User: The target is an antibiotic biosynthesis monooxygenase from Actinomycetes, and the binder is an antibody Fv with heavy (HC) and light (LC) chains, each numbered sequentially.

Target: MSIVTVLDITFIADKAEEALGLFDDILVATRAFEGCEGVDVLVQQDDKTRVLVIERWASIEADTAYRAWRASEGPSPLAAYIAAAPTVRFFDPR

Starting design: VH: EVKLLESGGGLVQPGGSLKLSCAASGFTFSDHWMNWVRQAPGKGLEWIGEIKPDSTEINYTPSLKDKFIISRDNAKNTLYLQMIKVRSEDTALYYCVRFYDKKGYLESWGQGTLVTVSA VL: QAVVTQESALTTSPGETVTLTCRSSTGNVFYLFPLNWVQEKPDHLFTGLIGGVSKRLPGVPARFSGSLIGDKAALTITGAQTEDEAIYFCALEQVGSWVFGGGTKLTVL

Predicted complex (target, then binder):
Amino acid sequence: MSIVTVLDITFIADKAEEALGLFDDILVATRAFEGCEGVDVLVQQDDKTRVLVIERWASIEADTAYRAWRASEGPSPLAAYIAAAPTVRFFDPR
Amino acid sequence: EVKLLESGGGLVQPGGSLKLSCAASGFTFSDHWMNWVRQAPGKGLEWIGEIKPDSTEINYTPSLKDKFIISRDNAKNTLYLQMIKVRSEDTALYYCVRFYDKKGYLESWGQGTLVTVSA
Amino acid sequence: QAVVTQESALTTSPGETVTLTCRSSTGNVFYLFPLNWVQEKPDHLFTGLIGGVSKRLPGVPARFSGSLIGDKAALTITGAQTEDEAIYFCALEQVGSWVFGGGTKLTVL
């Protein structure tokens, strides 16, 4: 059963462009990971520090394997650019 | 072999001050972020704060920021915790903690030093 | 301000497999911010067990493993031993500070 995860991030104001560039590099491996069906990065129109990352996964097992793999690499280099605690939520596609 | 030895605990009256020490050996102390963590009797763990190897960055749990001062002396391989205007809820075991790598996972813990705040 | 939630107590028997869980109110953010598992044995003996969800730290027995199950981090002890009776804490770093769960008391009977 496919799922969608939504990552809600606020970047540090003077570092948001650099963070998005780094994120583009990180997402190369994400999009290539088994079970990833696509990733969209949405930047809020009236606040360029607010970003939603929409990830489509073929299954919860694929999503879990991806997150476990990233966690095994240690602290994400993206973490230094984050201004507030991010959230991750799971959604069923309709 | 990593060793962390806390000292300086004891009985202190409310409103008093106390400075705790943590002597480190078995690793290159000046390369590592260091942490203080406490555990009140019958309670869980509370992270107090961390200090960068060169002391240029010190982070605290927000609610504890005005109660503690973390410092270090790399020449003496020693981490410090200055406690200010202590209260009864500050009674706890205080632990010195090292990350697994330079800044990463909470790995090595000292034995703790007991601070008792009592009239 | 994440709230980290753990079972308060679990009971198992020698040789059994037991799984402890840890959940953050912010959801499964553990791939961005490292999650640790720490063991407290009697007389306040603390040792780091797992970092980064699944990385076993040096000297930790192979029966301890870390994983993700849905929106939770999990610590599994495969073939529990009587010396594994302890309190297990998970710890989450978020934006320059660390938050511990309340700890799970594991009893091995």
């Amino acid at each position: 059963m496919s799922i969608v995860t939504v990552l809600d991030i606020t970047f540090i104001a003077d570092k948001a462009e650099e963070a998005l560039g780094l994120f583009d590099d990180i997402l190369v491996a994400t999009r290539a990971f088994e079970g990833c069906e696509g990733v969209d990065v949405l930047v809020q129109q009236d606040d360029k520090t607010r970003v939603l990352v929409i990830e489509r996964w073929a299954s919860i097992e694929a999503d879990t394997a991806y997150r476990a793999w990233r966690a095994s690499e240690g602290p994400s280099p993206l973490a230094a650019y984050i201004a507030a605690a991010p959230t991750v939520r799971f959604f069923d596609p309709r | 072999e990593v060793k962390l030895l806390e000292s300086g605990g004891g009985l202190v009256q409310p409103g008093g001050s106390l400075k705790l020490s943590c002597a480190a050996s078995g690793f290159t102390f000046s390369d590592h972020w260091m942490n203080w963590v406490r555990q009140a009797p019958g309670k869980g763990l509370e992270w107090i704060g961390e200090i960068k190897p060169d002391s240029t960055e010190i982070n605290y749990t927000p609610s504890l920021k005005d109660k503690f001062i973390i410092s270090r002396d790399n020449a003496k391989n020693t981490l410090y915790l200055q406690m200010i205007k202590v209260r009864s809820e500050d009674t706890a075991l205080y632990y010195c903690v090292r990350f697994y790598d330079k800044k990463g996972y909470l790995e090595s813990w000292g034995q703790g030093t007991l601070v008792t705040v009592s009239a | 301000q994440a709230v980290v939630t753990q079972e308060s107590a679990l009971t198992t028997s020698p040789g059994e497999t037991v799984t402890l869980t840890c959940r953050s109110s912010t959801g499964n953010v553990f791939y961005l911010f490292p999650l640790n598992w720490v063991q407290e044995k009697p007389d306040h003996l603390f040792t780091g067990l797992i970092g980064g969800v699944s990385k076993r730290l040096p000297g930790v027995p192979a029966r301890f493993s870390g994983s993700l199950i849905g929106d939770k981090a999990a610590l599994t002890i495969t073939g529990a031993q009587t010396e594994d009776e302890a309190i297990y804490f998970c710890a989450l770093e978020q934006v320059g500070s660390w938050v511990f769960g309340g700890g799970t008391k594991l009893t091995v009977l």

How does the antibody sit?

Model: The structures and binding effects here are all computed, and only experiments could confirm them. The light chain makes the contacts, mostly through CDR-L1. LC Thr26 and Val29 lie along the target strand around Thr87 and Val88, while LC Tyr31, Val53 and Leu68 meet the helix carrying Arg67, Arg70 and Ala71. LC Leu32, Phe33, Pro34 and Val95 cover a largely nonpolar surface that includes target Leu7 and the stretch from Pro75 to Pro86.

User: What does LC Val53→Leu do in CDR-L2?

Model: Predicted binding is essentially unchanged. Leucine rests on target Ala71 just as valine does, and LC Leu32 picks up a contact with target Leu78. The position seems to accept either aliphatic side chain, and the starting design remains the current lead.

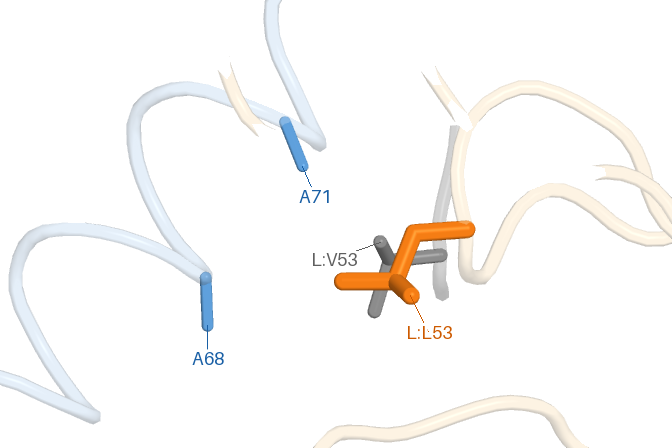
LC Val53→Leu near target Ala68 and Ala71, with the old side chain gray, the new one orange and target residues blue. Here and below, any dashes link polar atoms that lie close in one sampled model; the discussion ignores those that don't recur across predictions.

User: And LC Val95→Phe in CDR-L3?

Model: This substitution is predicted to weaken binding. Valine fits against target Ala83 and Ala84, whereas the mutant has no reliable placement. A phenyl ring may be too bulky for that close approach to the target's loop.

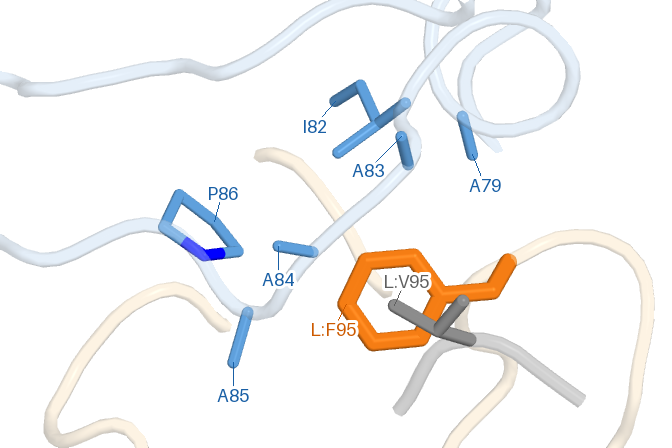
LC Val95→Phe beside target Ala79 and Ile82 through Pro86.

User: What about LC Tyr31→Ile + LC Gly52→Ser?

Model: The pair is inferior by the score. Tyr31 hydrogen-bonds to target Arg67 and lies against Arg67, Arg70 and Val88, while Gly52 only grazes Ala71 and Ser72. Isoleucine's side chain cannot make that hydrogen bond, but the mutant's pose is uncertain and either substitution could be responsible.

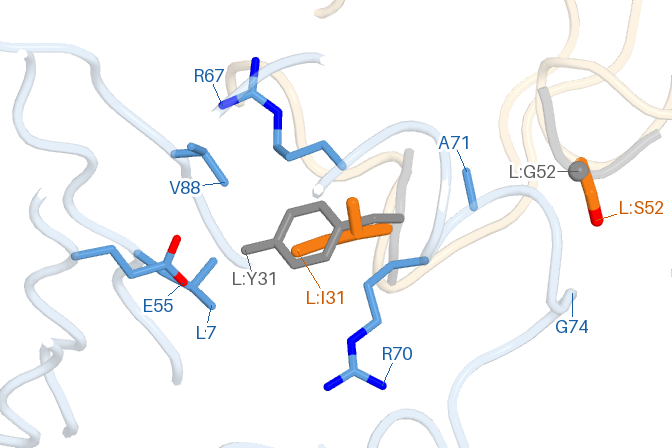
LC Tyr31→Ile + LC Gly52→Ser, with target Arg67, Arg70, Ala71 and Val88.

User: How does LC Pro34→Gly fare?

Model: Binding is predicted to weaken. Pro34 sits against target Pro75, and with glycine the complex no longer settles into a clear arrangement. Removing the ring probably costs both a nonpolar contact and some stiffness at the end of CDR-L1.

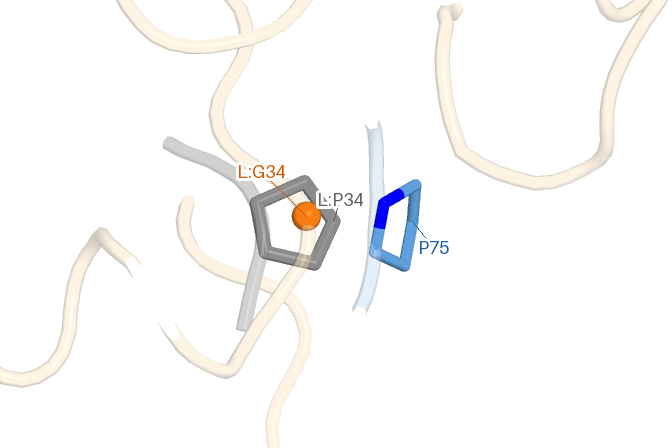
LC Pro34→Gly next to target Pro75.

User: Next door, what happens with LC Phe33→Leu?

Model: It scores as inferior to the current lead. Phenylalanine spans a hydrophobic patch formed by target Ala79, Ile82 and Pro86. The mutant cannot be placed with confidence, but leucine is also nonpolar, so the ring's size or flat shape seems to matter.

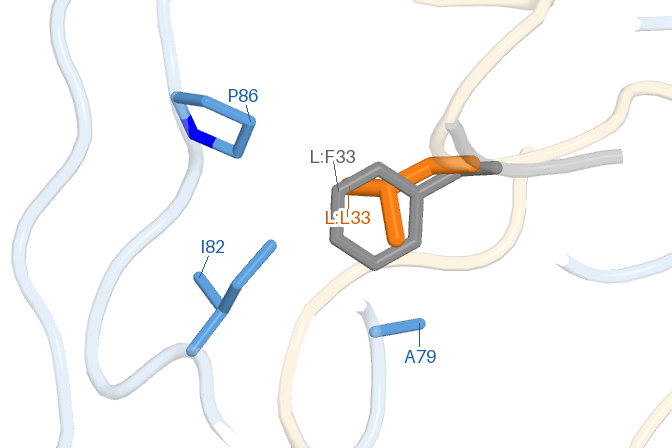
LC Phe33→Leu facing target Ala79, Ile82 and Pro86.

User: What comes of LC Tyr31→Lys + LC Pro34→Leu?

Model: Together they are predicted to weaken binding sharply. Lysine replaces the tyrosine beside target Arg67 and Arg70, where another positive charge could be repelled. Leucine replaces the proline that meets target Pro75 and may loosen the loop. No dependable pose emerges, and the two effects cannot be separated.

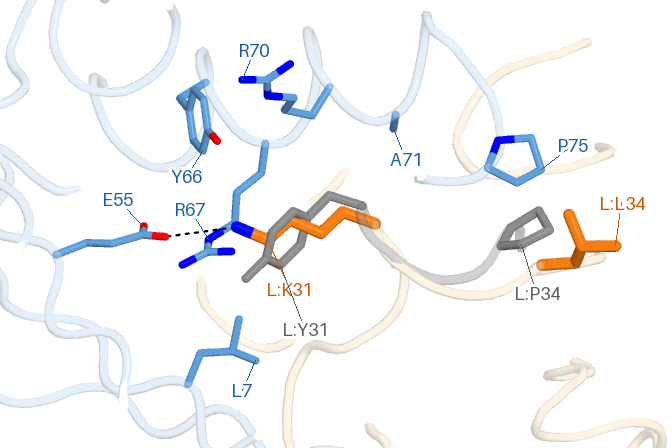
LC Tyr31→Lys + LC Pro34→Leu, with target Arg67, Arg70 and Pro75.

User: And LC Val29→Met + LC Tyr31→Glu?

Model: This mutant is inferior by the score. Val29 nestles against target Pro86, Thr87 and Val88, where the longer methionine might fit poorly. Glutamate could in principle pair with the arginines that Tyr31 touches, but the binding mode is too uncertain to show this. The result does not judge either substitution alone.

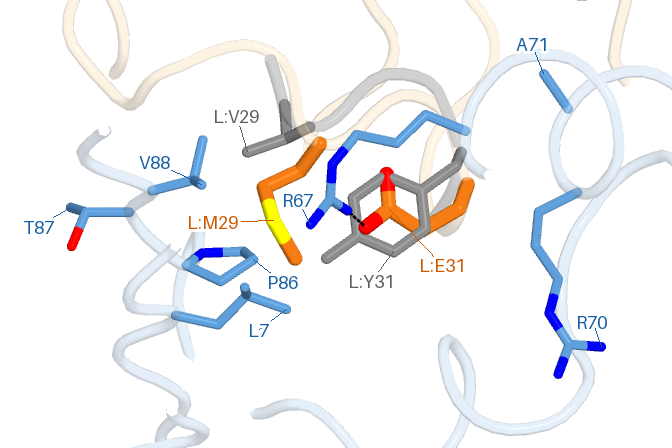
LC Val29→Met + LC Tyr31→Glu, with target Arg67, Arg70 and Pro86 through Val88.

User: What is the effect of LC Asn28→Arg + LC Ser54→Arg?

Model: Predicted binding weakens greatly. Asn28 only brushes target Arg67, Val88 and Phe90, and Ser54 has no lasting contact, so little direct interaction is given up. The mutant's placement is unresolved. Adding bulky, positive side chains near a surface bearing Arg67, Arg70 and Arg89 is a plausible cause.

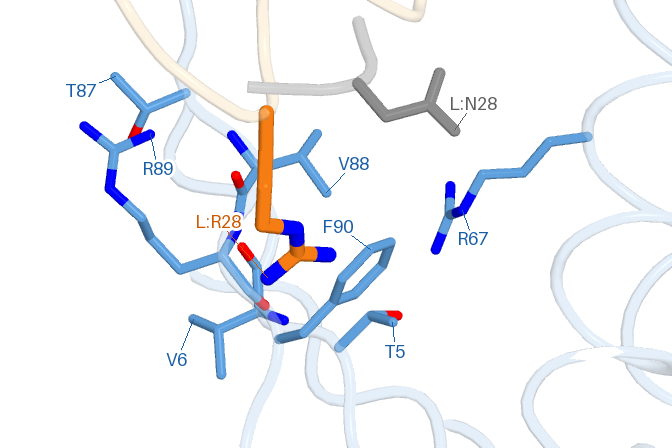
LC Asn28→Arg laid onto the earlier design's pose, near target Arg67, Val88, Arg89 and Phe90.

User: How about LC Thr26→Ile + LC Phe30→Trp?

Model: The combination is predicted to weaken binding. Thr26 leans on target Thr87 and shares a backbone hydrogen bond with Val88, while Phe30 makes only glancing contact with Ala71. Both replacements are larger and might disturb the loop's fit against the strand, though there is no trustworthy pose to confirm that.

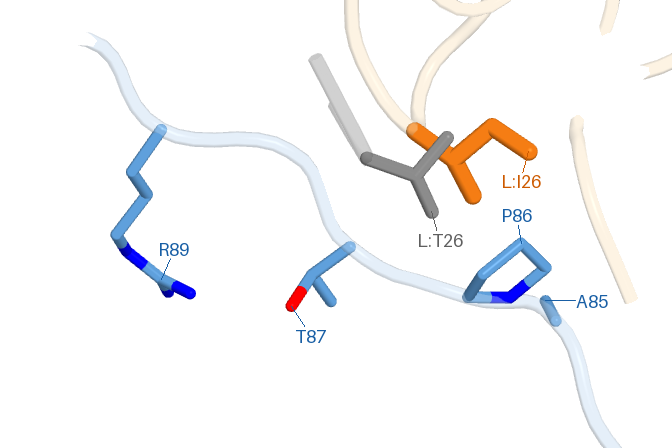
LC Thr26→Ile beside target Ala85, Pro86, Thr87 and Arg89.

User: What does LC Phe33→Lys give?

Model: By the score it is inferior, and its position on the target is unclear. Lysine offers a charged, flexible chain where the ring covered target Ala79, Ile82 and Pro86. Along with the leucine result, this suggests that the patch favors a broad hydrophobic side chain.

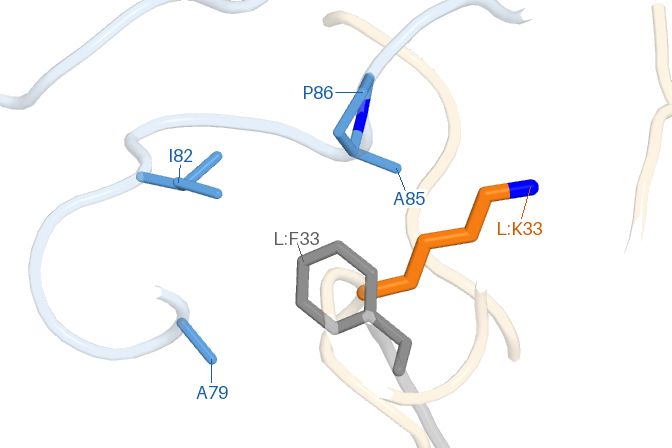
LC Phe33→Lys with target Ala79, Ile82, Ala85 and Pro86.

User: What about HC Gly104→Tyr in CDR-H3?

Model: It is predicted to strengthen binding, and this mutant becomes the current lead. Neither glycine nor tyrosine touches the target consistently. Elsewhere, LC Ser25 gains a backbone hydrogen bond to target Arg89, while LC Val29 loses Thr87 and Val88 and keeps Pro86. The effect looks indirect, perhaps through the way CDR-H3 supports the light-chain loops, but the contacts do not establish a mechanism.

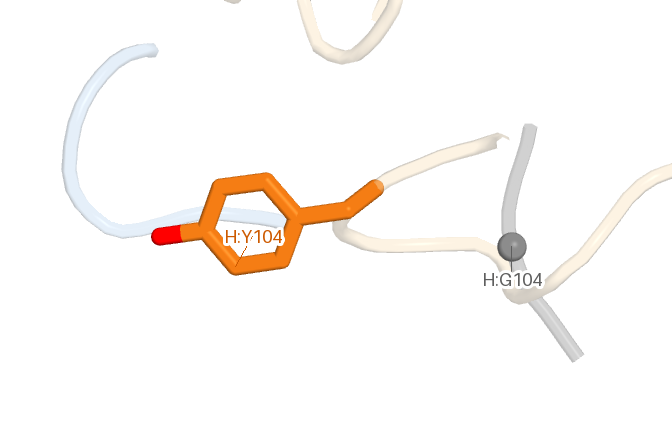
HC Gly104→Tyr, with the old binder laid onto the new pose and no target residue close enough to draw.

User: On that background, what does LC Ser54→Asn do?

Model: The mutant is inferior to the current lead by the score. Serine has no stable target contact, asparagine just reaches target Ala68 and Ser72, and LC Val29 regains Thr87. These small additions do not explain the decline.

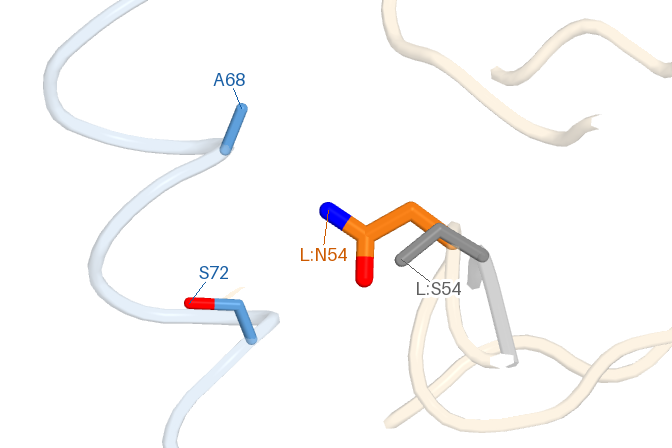
LC Ser54→Asn near target Ala68 and Ser72.

User: And LC Gly27→Ser?

Model: It is predicted to weaken binding considerably. Glycine skims target Val88 and Arg89, whereas serine lies against Ala85 and hydrogen-bonds to the Pro86 backbone. LC Val29 gains target Leu7 and Val88, but LC Ser25 loses its bond to Arg89, and LC Thr26 loses both its Thr87 contact and its backbone bond with Val88. Glycine probably allows a loop shape that aligns with the strand, and the new contacts do not appear to make up for that pairing.

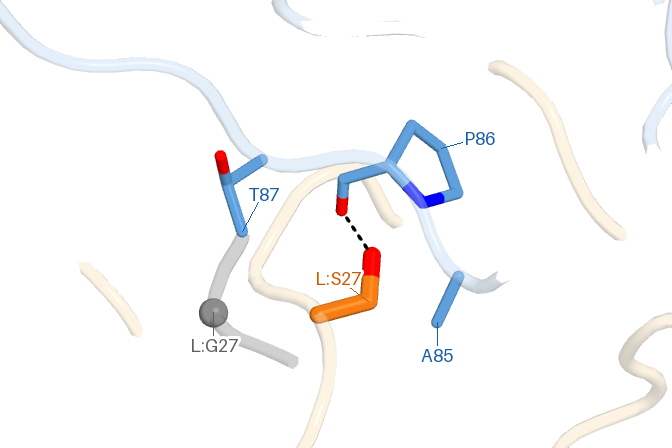
LC Gly27→Ser alongside target Ala85, Pro86 and Thr87.

User: How does LC Gln94→Tyr fare in CDR-L3?

Model: Weaker binding is predicted. Glutamine lightly touches target Ala85 and Pro86, while tyrosine rests more fully on Ala85, and LC Val29 recovers Thr87. The contacts offer no clear reason for the loss, so added packing is not by itself a sign of improvement.

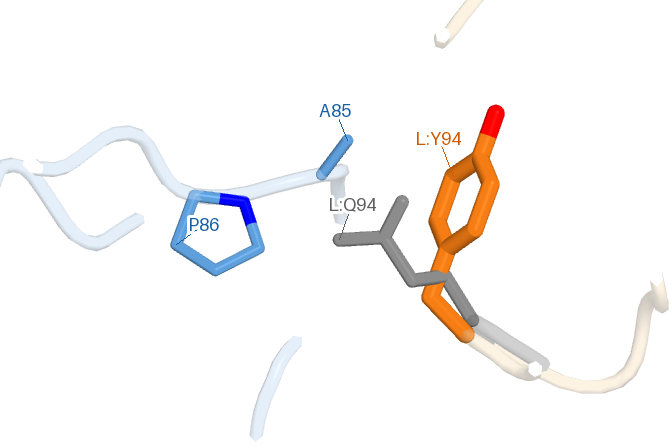
LC Gln94→Tyr beside target Ala85 and Pro86.

User: What happens with LC Leu32→Glu + LC Phe33→Ile?

Model: This pair is far inferior by the score. In the current lead, Leu32 makes a backbone hydrogen bond with target Ser76, and Phe33 covers Ala79, Ile82 and Pro86. The mutant finds no well-defined pose. Glutamate brings charge into nonpolar surroundings and isoleucine removes the ring, so both may contribute.

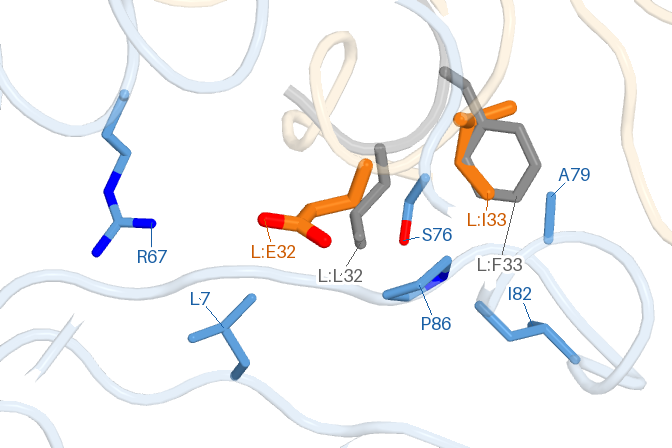
LC Leu32→Glu + LC Phe33→Ile, with target Leu7, Ser76, Ala79, Ile82 and Pro86.

User: And LC Val29→Thr + LC Tyr31→Asp?

Model: These substitutions are predicted to strengthen binding greatly, and the mutant becomes the current lead. Val29 touched only target Pro86, while the similarly shaped threonine reaches Thr87 and Val88 too. Tyr31 lay against target Arg67, Arg70 and Ala71, with a hydrogen bond to Arg67. Aspartate gives up Ala71, stays against both arginines and forms a salt bridge with Arg67. LC Leu32 also gains target Leu78 and Pro86, and framework residue LC Leu68 gains Thr64.

Charge pairing and a closer loop fit are plausible reasons, but neither substitution can take the credit alone. The earlier mutant with Met29 and Glu31, which also lacked HC Tyr104, suggests that negative charge here is not sufficient.

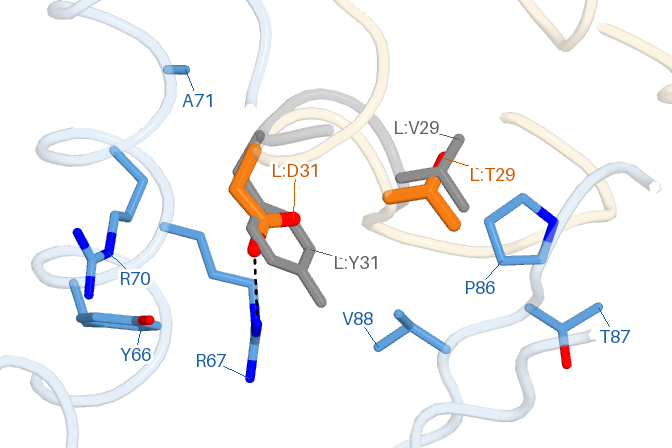
LC Val29→Thr + LC Tyr31→Asp, with target Arg67, Arg70 and Pro86 through Val88.

User: Which design is best overall?

Model: The one carrying HC Gly104→Tyr + LC Val29→Thr + LC Tyr31→Asp. It is far superior to the starting design by the score, and its interface is predicted with confidence. The light chain still dominates, with HC Tyr105 adding a contact to target Gly74.

Final design: VH: EVKLLESGGGLVQPGGSLKLSCAASGFTFSDHWMNWVRQAPGKGLEWIGEIKPDSTEINYTPSLKDKFIISRDNAKNTLYLQMIKVRSEDTALYYCVRFYDKKYYLESWGQGTLVTVSA VL: QAVVTQESALTTSPGETVTLTCRSSTGNTFDLFPLNWVQEKPDHLFTGLIGGVSKRLPGVPARFSGSLIGDKAALTITGAQTEDEAIYFCALEQVGSWVFGGGTKLTVL

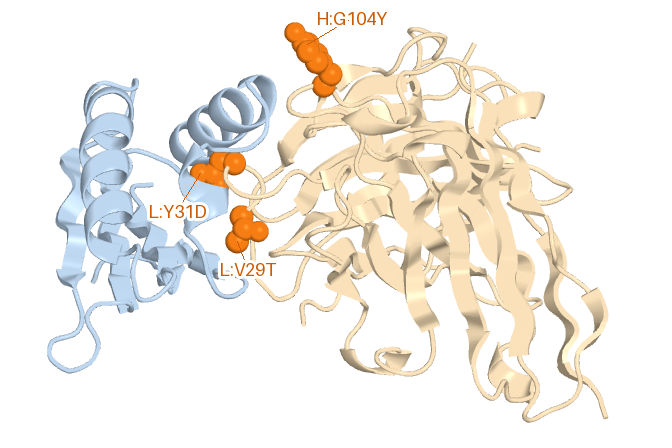
The final complex, with the target pale blue, the binder pale orange and side chains that differ from the start as orange spheres.

User: So what does this target want from a binder?

Model: The predictions favor a CDR-L1 that meets three neighboring surfaces. Along the target strand from Thr87 to Arg89, they favor backbone hydrogen bonds from LC Ser25 and Thr26, with glycine kept at LC position 27. At target Arg67 and Arg70, they favor the short, acidic LC Asp31, accompanied by the compact LC Thr29 against the strand. On the nonpolar surface of target Leu7, Leu78, Ala79, Ile82 and Pro86, they favor LC Leu32 and the aromatic Phe33, with Pro34 retained behind them.

Around this core, modest aliphatic residues suit LC positions 53 and 95, and HC Tyr104 appears to help indirectly. The predictions argue against extra bulk in CDR-L3, replacing Phe33 with an aliphatic or charged residue, and gaining contacts at the expense of the strand pairing. Positive charge near the target's arginines also looks unfavorable, although that evidence comes only from double mutants.